# Shaping a minibinder against a bacterial polymer-forming cytoskeletal protein

The target is a bacterial polymer-forming cytoskeletal protein, or possibly one domain of it.

Target sequence: MLMRKDKLKADDIVGMLGNGTTFEGVLKFTGTVRIDGVFTGEVDADGVVIIGDTAKVNAQIHADTIIIHGEMHGEVHADKSLQLKAGGKLFGNVKTSSLVIENGVIFDGHCQMVREERRPLSAVEPLPQVSGNS

Starting binder: SERRRRLREAGYRVPVIELEVRDPPAMREAARRILREMRAQQLEREDGVPTITERPVPGGRTVFRLELVAPRRPAAQ

The two are predicted to dock like this:
């Protein structure tokens, strides 16, 4: 029986693009993927993207959580959290509701923090999507 | 995730990773290598049969998928 571990359990990680790999294209996944090689294109994840310390990525990335140890160019949209780890380099724009930056990070770009609205409580009138499907 | 869990409990195939490449031979070979390595890791980490498919699509592109098939209920064979 496996003991419960941190957020990066073995059964949560679905793959890794290894160092020495060069890939250009669209990557979509659920779960956690680590990129250690050269990636260009788009990433759309329901889960976590980890940019390893040997990685060079030029992409638009949208995920729940994005963790950057390596070099990243382009736009980053992390719905839950963006974490820039020591040694990480990010060149480009960021949109996230939570940003964690460690010492030794190079960030050159614009960061748009999305703040929670003031208690949008149940007061929000749902929207009128009167199904315009007719 | 919960969505993946619910689909597995219902017997559906759940795509884990999808790669779409424009179709130079080197990128197709890179995609195959990436998914084969990931498939090997999945066999060691999860119950289930990871399956790789590749499907050419118009415009010189190819879609590669790695799916995890949850254990299905025994069929009456």
């Amino acid at each position: 029986m496996l003991m419960r571990k941190d957020k990066l359990k073995a059964d949560d990680i679905v793959g890794m693009l290894g160092n020495g790999t060069t890939f250009e294209g669209v990557l979509k996944f659920t779960g956690t993927v680590r990129i250690d090689g050269v990636f260009t294109g788009e990433v759309d994840a329901d889960g976590v993207v980890i940019i390893g310390d040997t990685a060079k990525v030029n992409a638009q990335i949208h995920a729940d959580t994005i963790i950057i140890h390596g070099e990243m160019h382009g736009e980053v949209h992390a719905d839950k959290s963006l974490q820039l780890k020591a040694g990480g380099k990010l060149f480009g724009n960021v949109k996230t509701s939570s940003l964690v930056i460690e010492n030794g990070v190079i960030f050159d770009g614009h960061c748009q923090m999305v703040r929670e609205e003031r208690r949008p409580l149940s007061a929000v009138e749902p929207l009128p999507q009167v199904s315009g499907n007719s | 995730s919960e969505r993946r869990r619910r689909l597995r409990e219902a017997g559906y195939r759940v795509p884990v990773i999808e790669l779409e490449v424009r179709d130079p031979p080197a990128m197709r070979e890179a995609a195959r290598r990436i998914l084969r390595e990931m498939r090997a890791q999945q066999l060691e980490r999860e119950d289930g049969v990871p399956t790789i498919t590749e499907r050419p699509v118009p415009g010189g592109r190819t879609v590669f998928r790695l799916e995890l098939v949850a254990p299905r209920r025994p069929a009456a064979q």

All structures and outcomes here are computed predictions, untested by experiment.

## The paired strand and neighbouring helix

The first candidate is I17H. Binder Ile17, on the first strand, rests against target Val14 and Phe29. Predicted affinity drops sharply, and the starting design remains the current lead. The variant has no reliable pose, but a polar imidazole probably suits this greasy patch poorly.

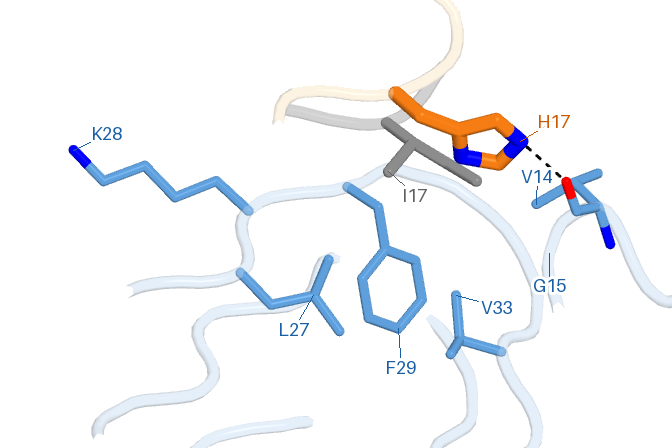
I17H near target Val14 and Phe29, with the old side chain gray, the new one orange and target residues blue. The close-ups each come from a single predicted structure, whose polar contacts are dashed; the text counts only contacts that most of the models share.

Further along the strand, V21K replaces a valine that touches target Phe23. With lysine in place, the binder is expected to bind far worse. No dependable complex emerges, and the likely problem is a long, charged side chain beside the aromatic ring.

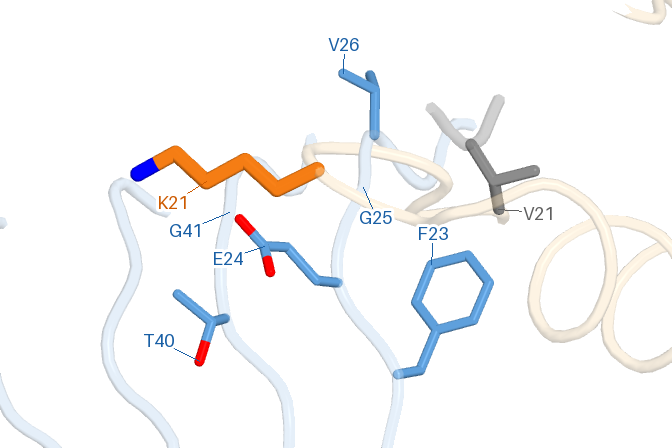
V21K laid onto the earlier pose, near target Phe23 and Glu24.

The next candidate combines E20R, I34N and E46Y. Binder Glu20 pairs its backbone with target Val26 and leans on it, Ile34 on the second helix covers target Leu17, Thr21 and Phe23, and the binder's loop residue Glu46 has no stable partner. Once these edits are introduced, the modelled interaction weakens. The pose is uncertain. Losing the hydrophobic cover of Ile34 is a plausible cause, though the edits cannot be separated.

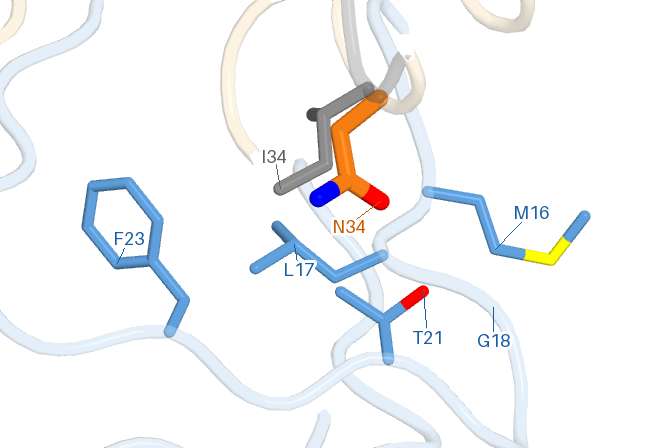
I34N laid onto the earlier pose, near target Leu17, Thr21 and Phe23.

I17M, E20A and M27A alter the binder's Ile17 (against target Val14 and Phe29), Glu20 (against target Val26) and helical Met27 (against target Phe23 and Glu24). Afterwards the binder shows a large predicted loss in affinity. It cannot be placed with confidence. The alanines may remove useful packing, and methionine may fit less snugly than branched isoleucine, but no single edit can be blamed.

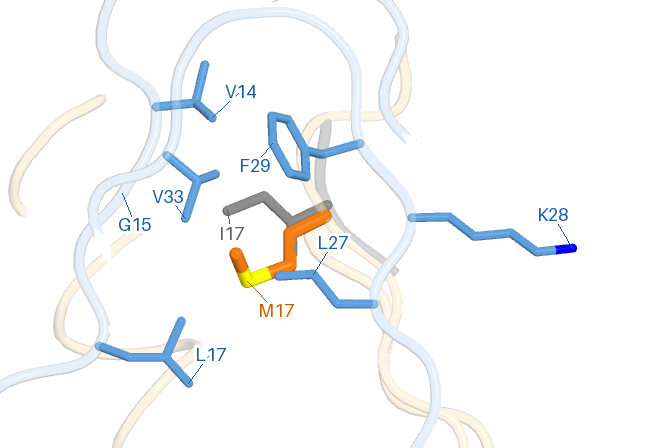
I17M laid onto the earlier pose, near target Val14, Phe29 and Val33.

## Around the target's N-terminal segment

E46W puts tryptophan in a binder loop, where Glu46 makes no lasting contact. The prediction places it about level with the current lead. The pose shifts and binder Val16 gains a backbone hydrogen bond to target Thr30, but the indole finds no steady partner, which may be why it adds nothing.

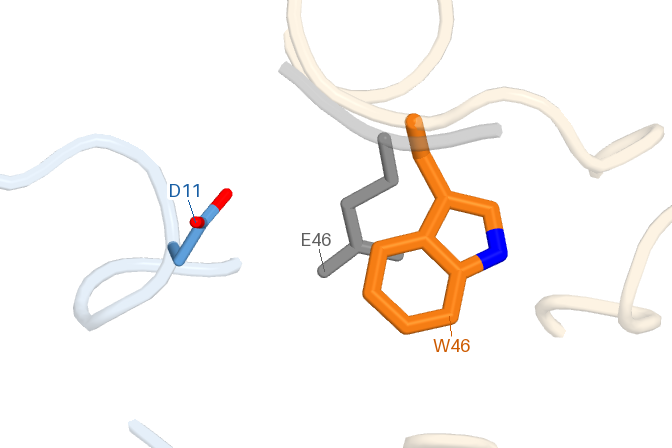
E46W near target Asp11.

R13F and R65E replace two binder arginines, in a loop and on the third strand, neither steadily touching the target. Predicted binding is enhanced, and this candidate becomes the current lead. Phe13 only grazes target Leu8, while Glu65 stays unengaged. In a shifted pose, binder Pro15 and Leu68 settle against target Val14, and binder Val16 adds a backbone hydrogen bond to target Thr30. The gain may come from this reseating, with neither edit's share known.

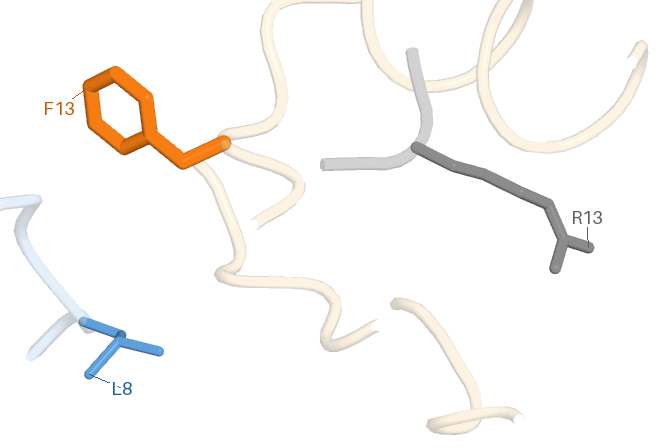
R13F near target Leu8, with the old binder laid onto the new pose.

Q41F changes a glutamine on the second helix that just brushes target Gly15 and Met16. Predicted affinity rises sharply, and the edit joins the current lead. Phe41 lies against target Ile13, Val14 and Met16, although binder Leu68 loses its contact with Val14. The ring probably buries a hydrophobic surface that the polar amide left largely unused.

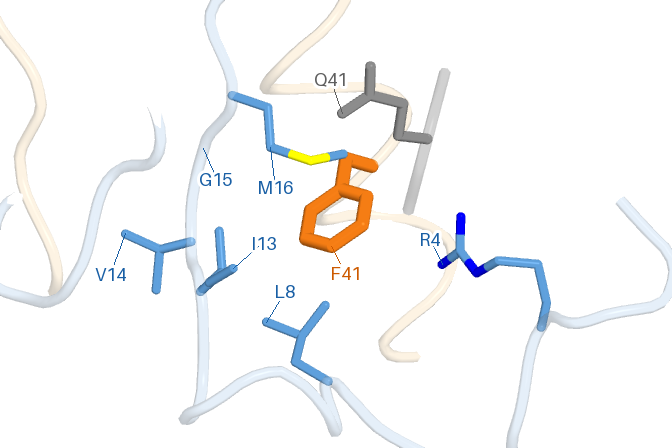
Q41F with target Ile13, Val14, Gly15 and Met16.

R4L, E46Y and F64H come together. Binder Arg4, on the first helix, and Phe64, on the third strand, have no stable contacts, while Glu46 now skims target Asp6. With these in place, the binder is predicted to bind better, and all three are carried forward. Tyr46 hydrogen-bonds to the backbone of target Ile13 and rests on Val14, whereas Leu4 and His64 remain unengaged. Offering both a ring and a hydroxyl, tyrosine is the likeliest contributor, though it is never tested alone. Its earlier appearance in a weaker candidate may reflect the accompanying edits or the different background.

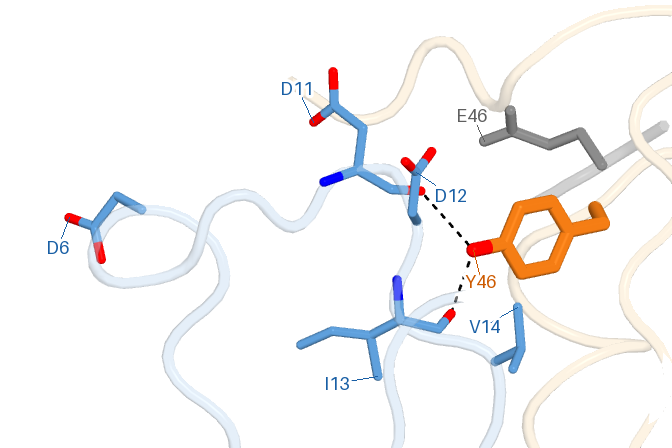
E46Y near target Asp6, Ile13 and Val14.

## The rim of the interface

P50A replaces a binder loop proline with no steady target contact. The modelled interaction is essentially unaltered, and the edit is not kept. Alanine finds no partner either, and the loop apparently does not need proline's rigidity.

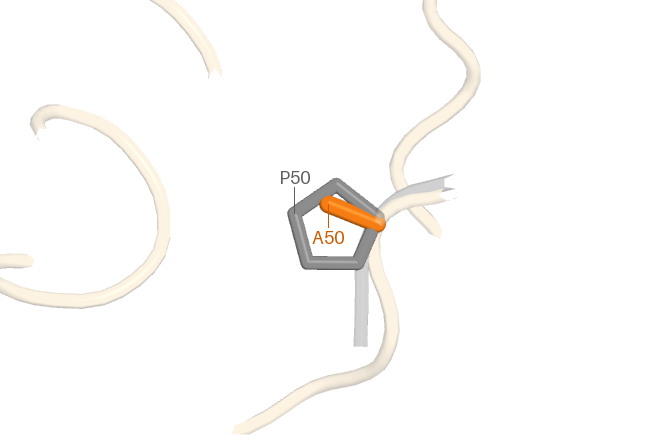
P50A, with no target residue close enough to draw.

A30T and A40R, both on the second helix, are then combined with P50A. Of the old residues only Ala30 meets the target, lightly, at Thr22 and Phe23. The binder shows rough parity in predicted affinity with the current lead, which stays. Thr30 brushes those residues and target Thr21, and binder Arg33 gains a hydrogen bond to Thr21. Such peripheral contacts seem to be worth little.

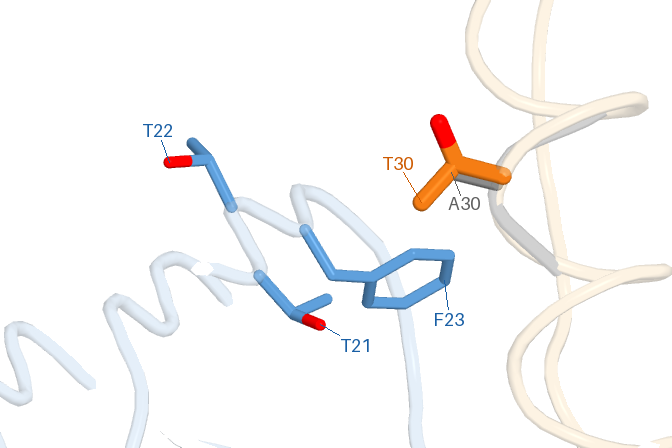
A30T beside target Thr21, Thr22 and Phe23.

## Side chains along the paired strand

I17R replaces the isoleucine that, in the current lead, nestles among target Val14, Phe29 and Val33. The prediction puts this candidate far below the current lead. As with histidine, no trustworthy pose results, suggesting that this hydrophobic cluster does not accept a polar or charged group.

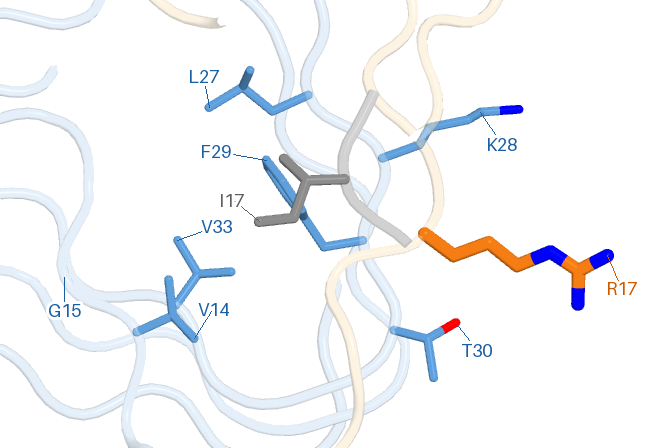
I17R among target Val14, Phe29 and Val33.

Another candidate carries R8N, E18Q and V21N. Binder Arg8, on the first helix, grazes target Thr30, Glu18 pairs backbones with target Lys28, and Val21 touches target Phe23. Predicted binding is roughly preserved, and the current lead stands. Asn8 loses the light contact, Gln18 keeps the pairing and Asn21 still meets Phe23. As the pose shifts, binder Arg22 pairs backbones with target Glu24 and binder Ala31 reaches Phe23, possibly offsetting a cost. Position 21 can thus take a small neutral polar residue in this setting, so lysine's trouble was more likely charge or length.

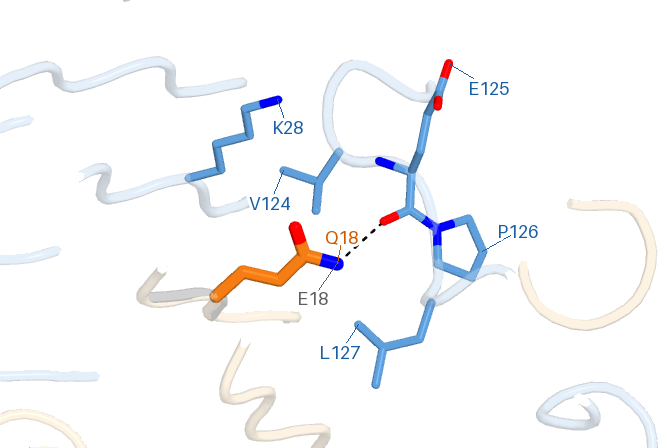
E18Q near target Lys28 and Val124 to Leu127, with the old binder laid onto the new pose.

E18D shortens the binder residue paired with target Lys28 while keeping its charge. Predicted affinity stays about the same, and the edit is left behind. Asp18 makes the same main-chain hydrogen bond, which presumably cares little about side-chain length.

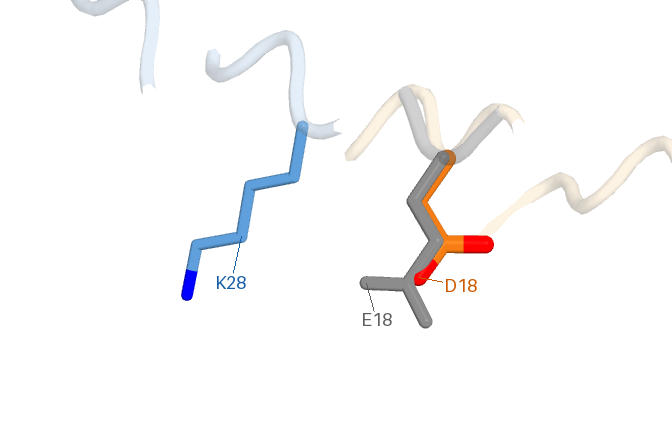
E18D opposite target Lys28.

## The second helix and the tail

A40R now appears alone, at a helical alanine with no stable target contact. With arginine in place, the binder is expected to bind about equally well, so the current lead is unchanged. Arg40 also stays clear of the target and probably faces solvent.

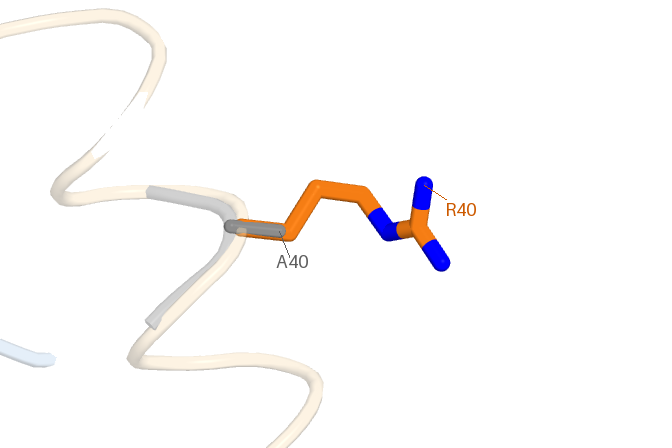
A40R, with no target residue within drawing range.

A76G edits the binder's tail, where Ala76 has no persistent partner. Once glycine is introduced, the computed interaction remains much as it was, and the edit is not retained. Gly76 is equally unengaged, so extra flexibility here seems immaterial.

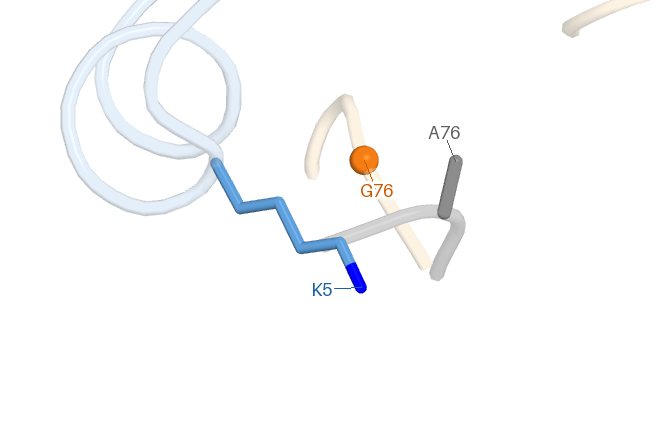
A76G near target Lys5.

F13M and F41K replace two binder rings: Phe13, which by now lies on target Val14, and Phe41, which covers target Ile13, Val14 and Met16. The result is a large predicted loss in affinity relative to the current lead. No reliable pose is found. A charge on the hydrophobic patch is the natural suspect, although F13M may contribute.

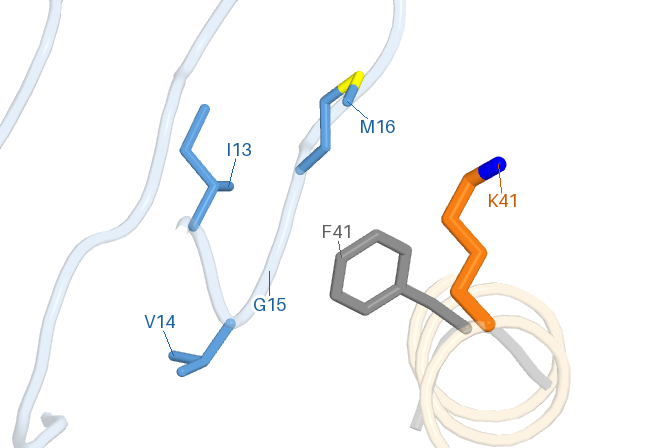
F41K with target Ile13, Val14 and Met16.

F41N changes only the ring over target Ile13, Val14 and Met16. The prediction places it far below the current lead. Asn41 holds no steady contact, and the pose shifts. Binder Phe13 picks up target Lys9 and Ala10, binder Gln42 moves its hydrogen bond from the backbone of target Val14 to that of Ile13, and binder Tyr46 loses its bond to Ile13. Phe41 therefore appears both to bury surface and to hold its neighbours in register.

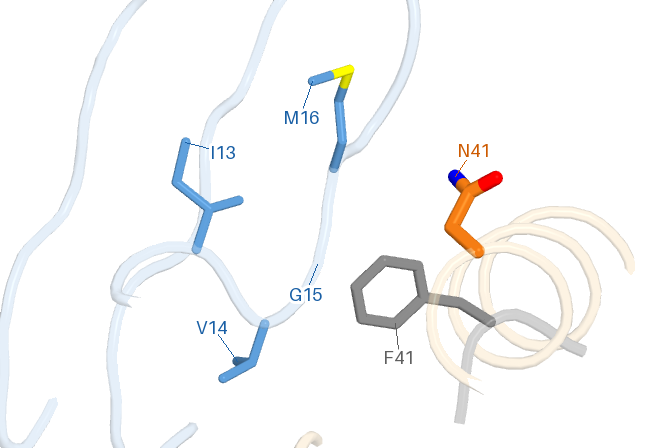
F41N with target Ile13, Val14 and Met16.

## The backbone pairing at target Lys28

E18Q, on its own, removes the charge from binder Glu18, whose backbone pairs with target Lys28. Predicted binding is essentially preserved, and the current lead stays. Gln18 retains the hydrogen bond, suggesting that a negative charge beside this lysine matters little.

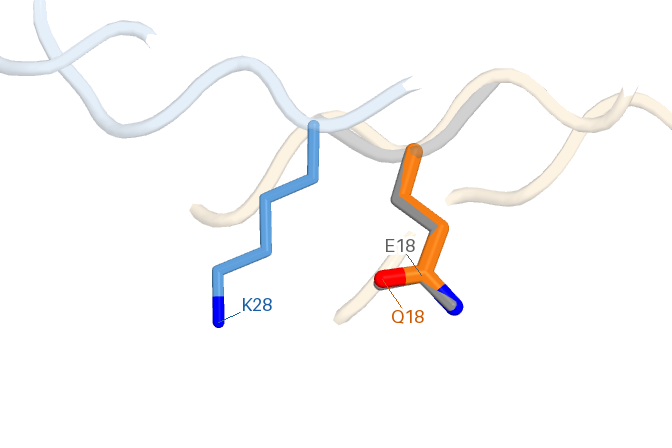
E18Q opposite target Lys28.

## The whole interface

The best design overall carries R4L, R13F, Q41F, E46Y, F64H and R65E. It is predicted to bind far better than the start, with a confidently modelled interface.

Final binder: SERLRRLREAGYFVPVIELEVRDPPAMREAARRILREMRAFQLERYDGVPTITERPVPGGRTVHELELVAPRRPAAQ

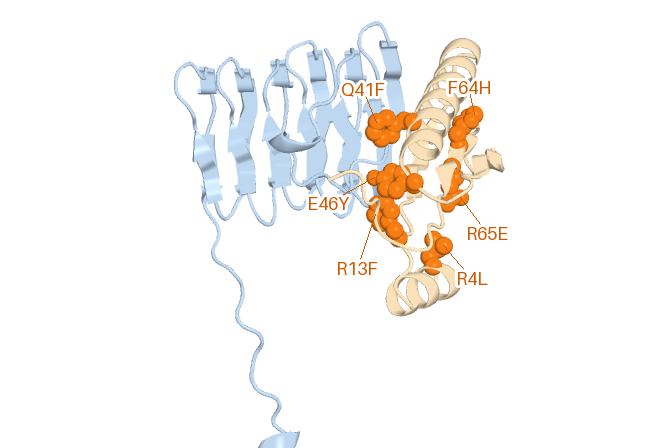
The final complex, with the target pale blue, the binder pale orange and side chains that differ from the start as orange spheres.

The predictions favor a binder strand whose positions 16, 18 and 20 pair through the backbone with target Thr30, Lys28 and Val26. Glutamate, aspartate and glutamine serve about equally at 18. Hydrophobic side chains flank this pairing: binder Ile17 on target Val14, Phe29 and Val33, binder Leu19, Val21, Met27 and Ile34 around target Phe23, and binder Met38 on target Gly15 to Leu17.

At target Ile13, Val14 and Met16, the clearest preference is for a large hydrophobic side chain, here phenylalanine, at binder position 41. Binder Phe13 and Tyr46 add packing nearby, and Gln42 and Tyr46 hydrogen-bond to the target backbone, though their individual worth is unproven.

The predictions argue against polar or charged residues at binder positions 17 and 41, against lysine at 21 and, more tentatively, against giving up hydrophobic bulk at 27 and 34. The edits tried at 30, 40, 50 and 76 make little predicted difference.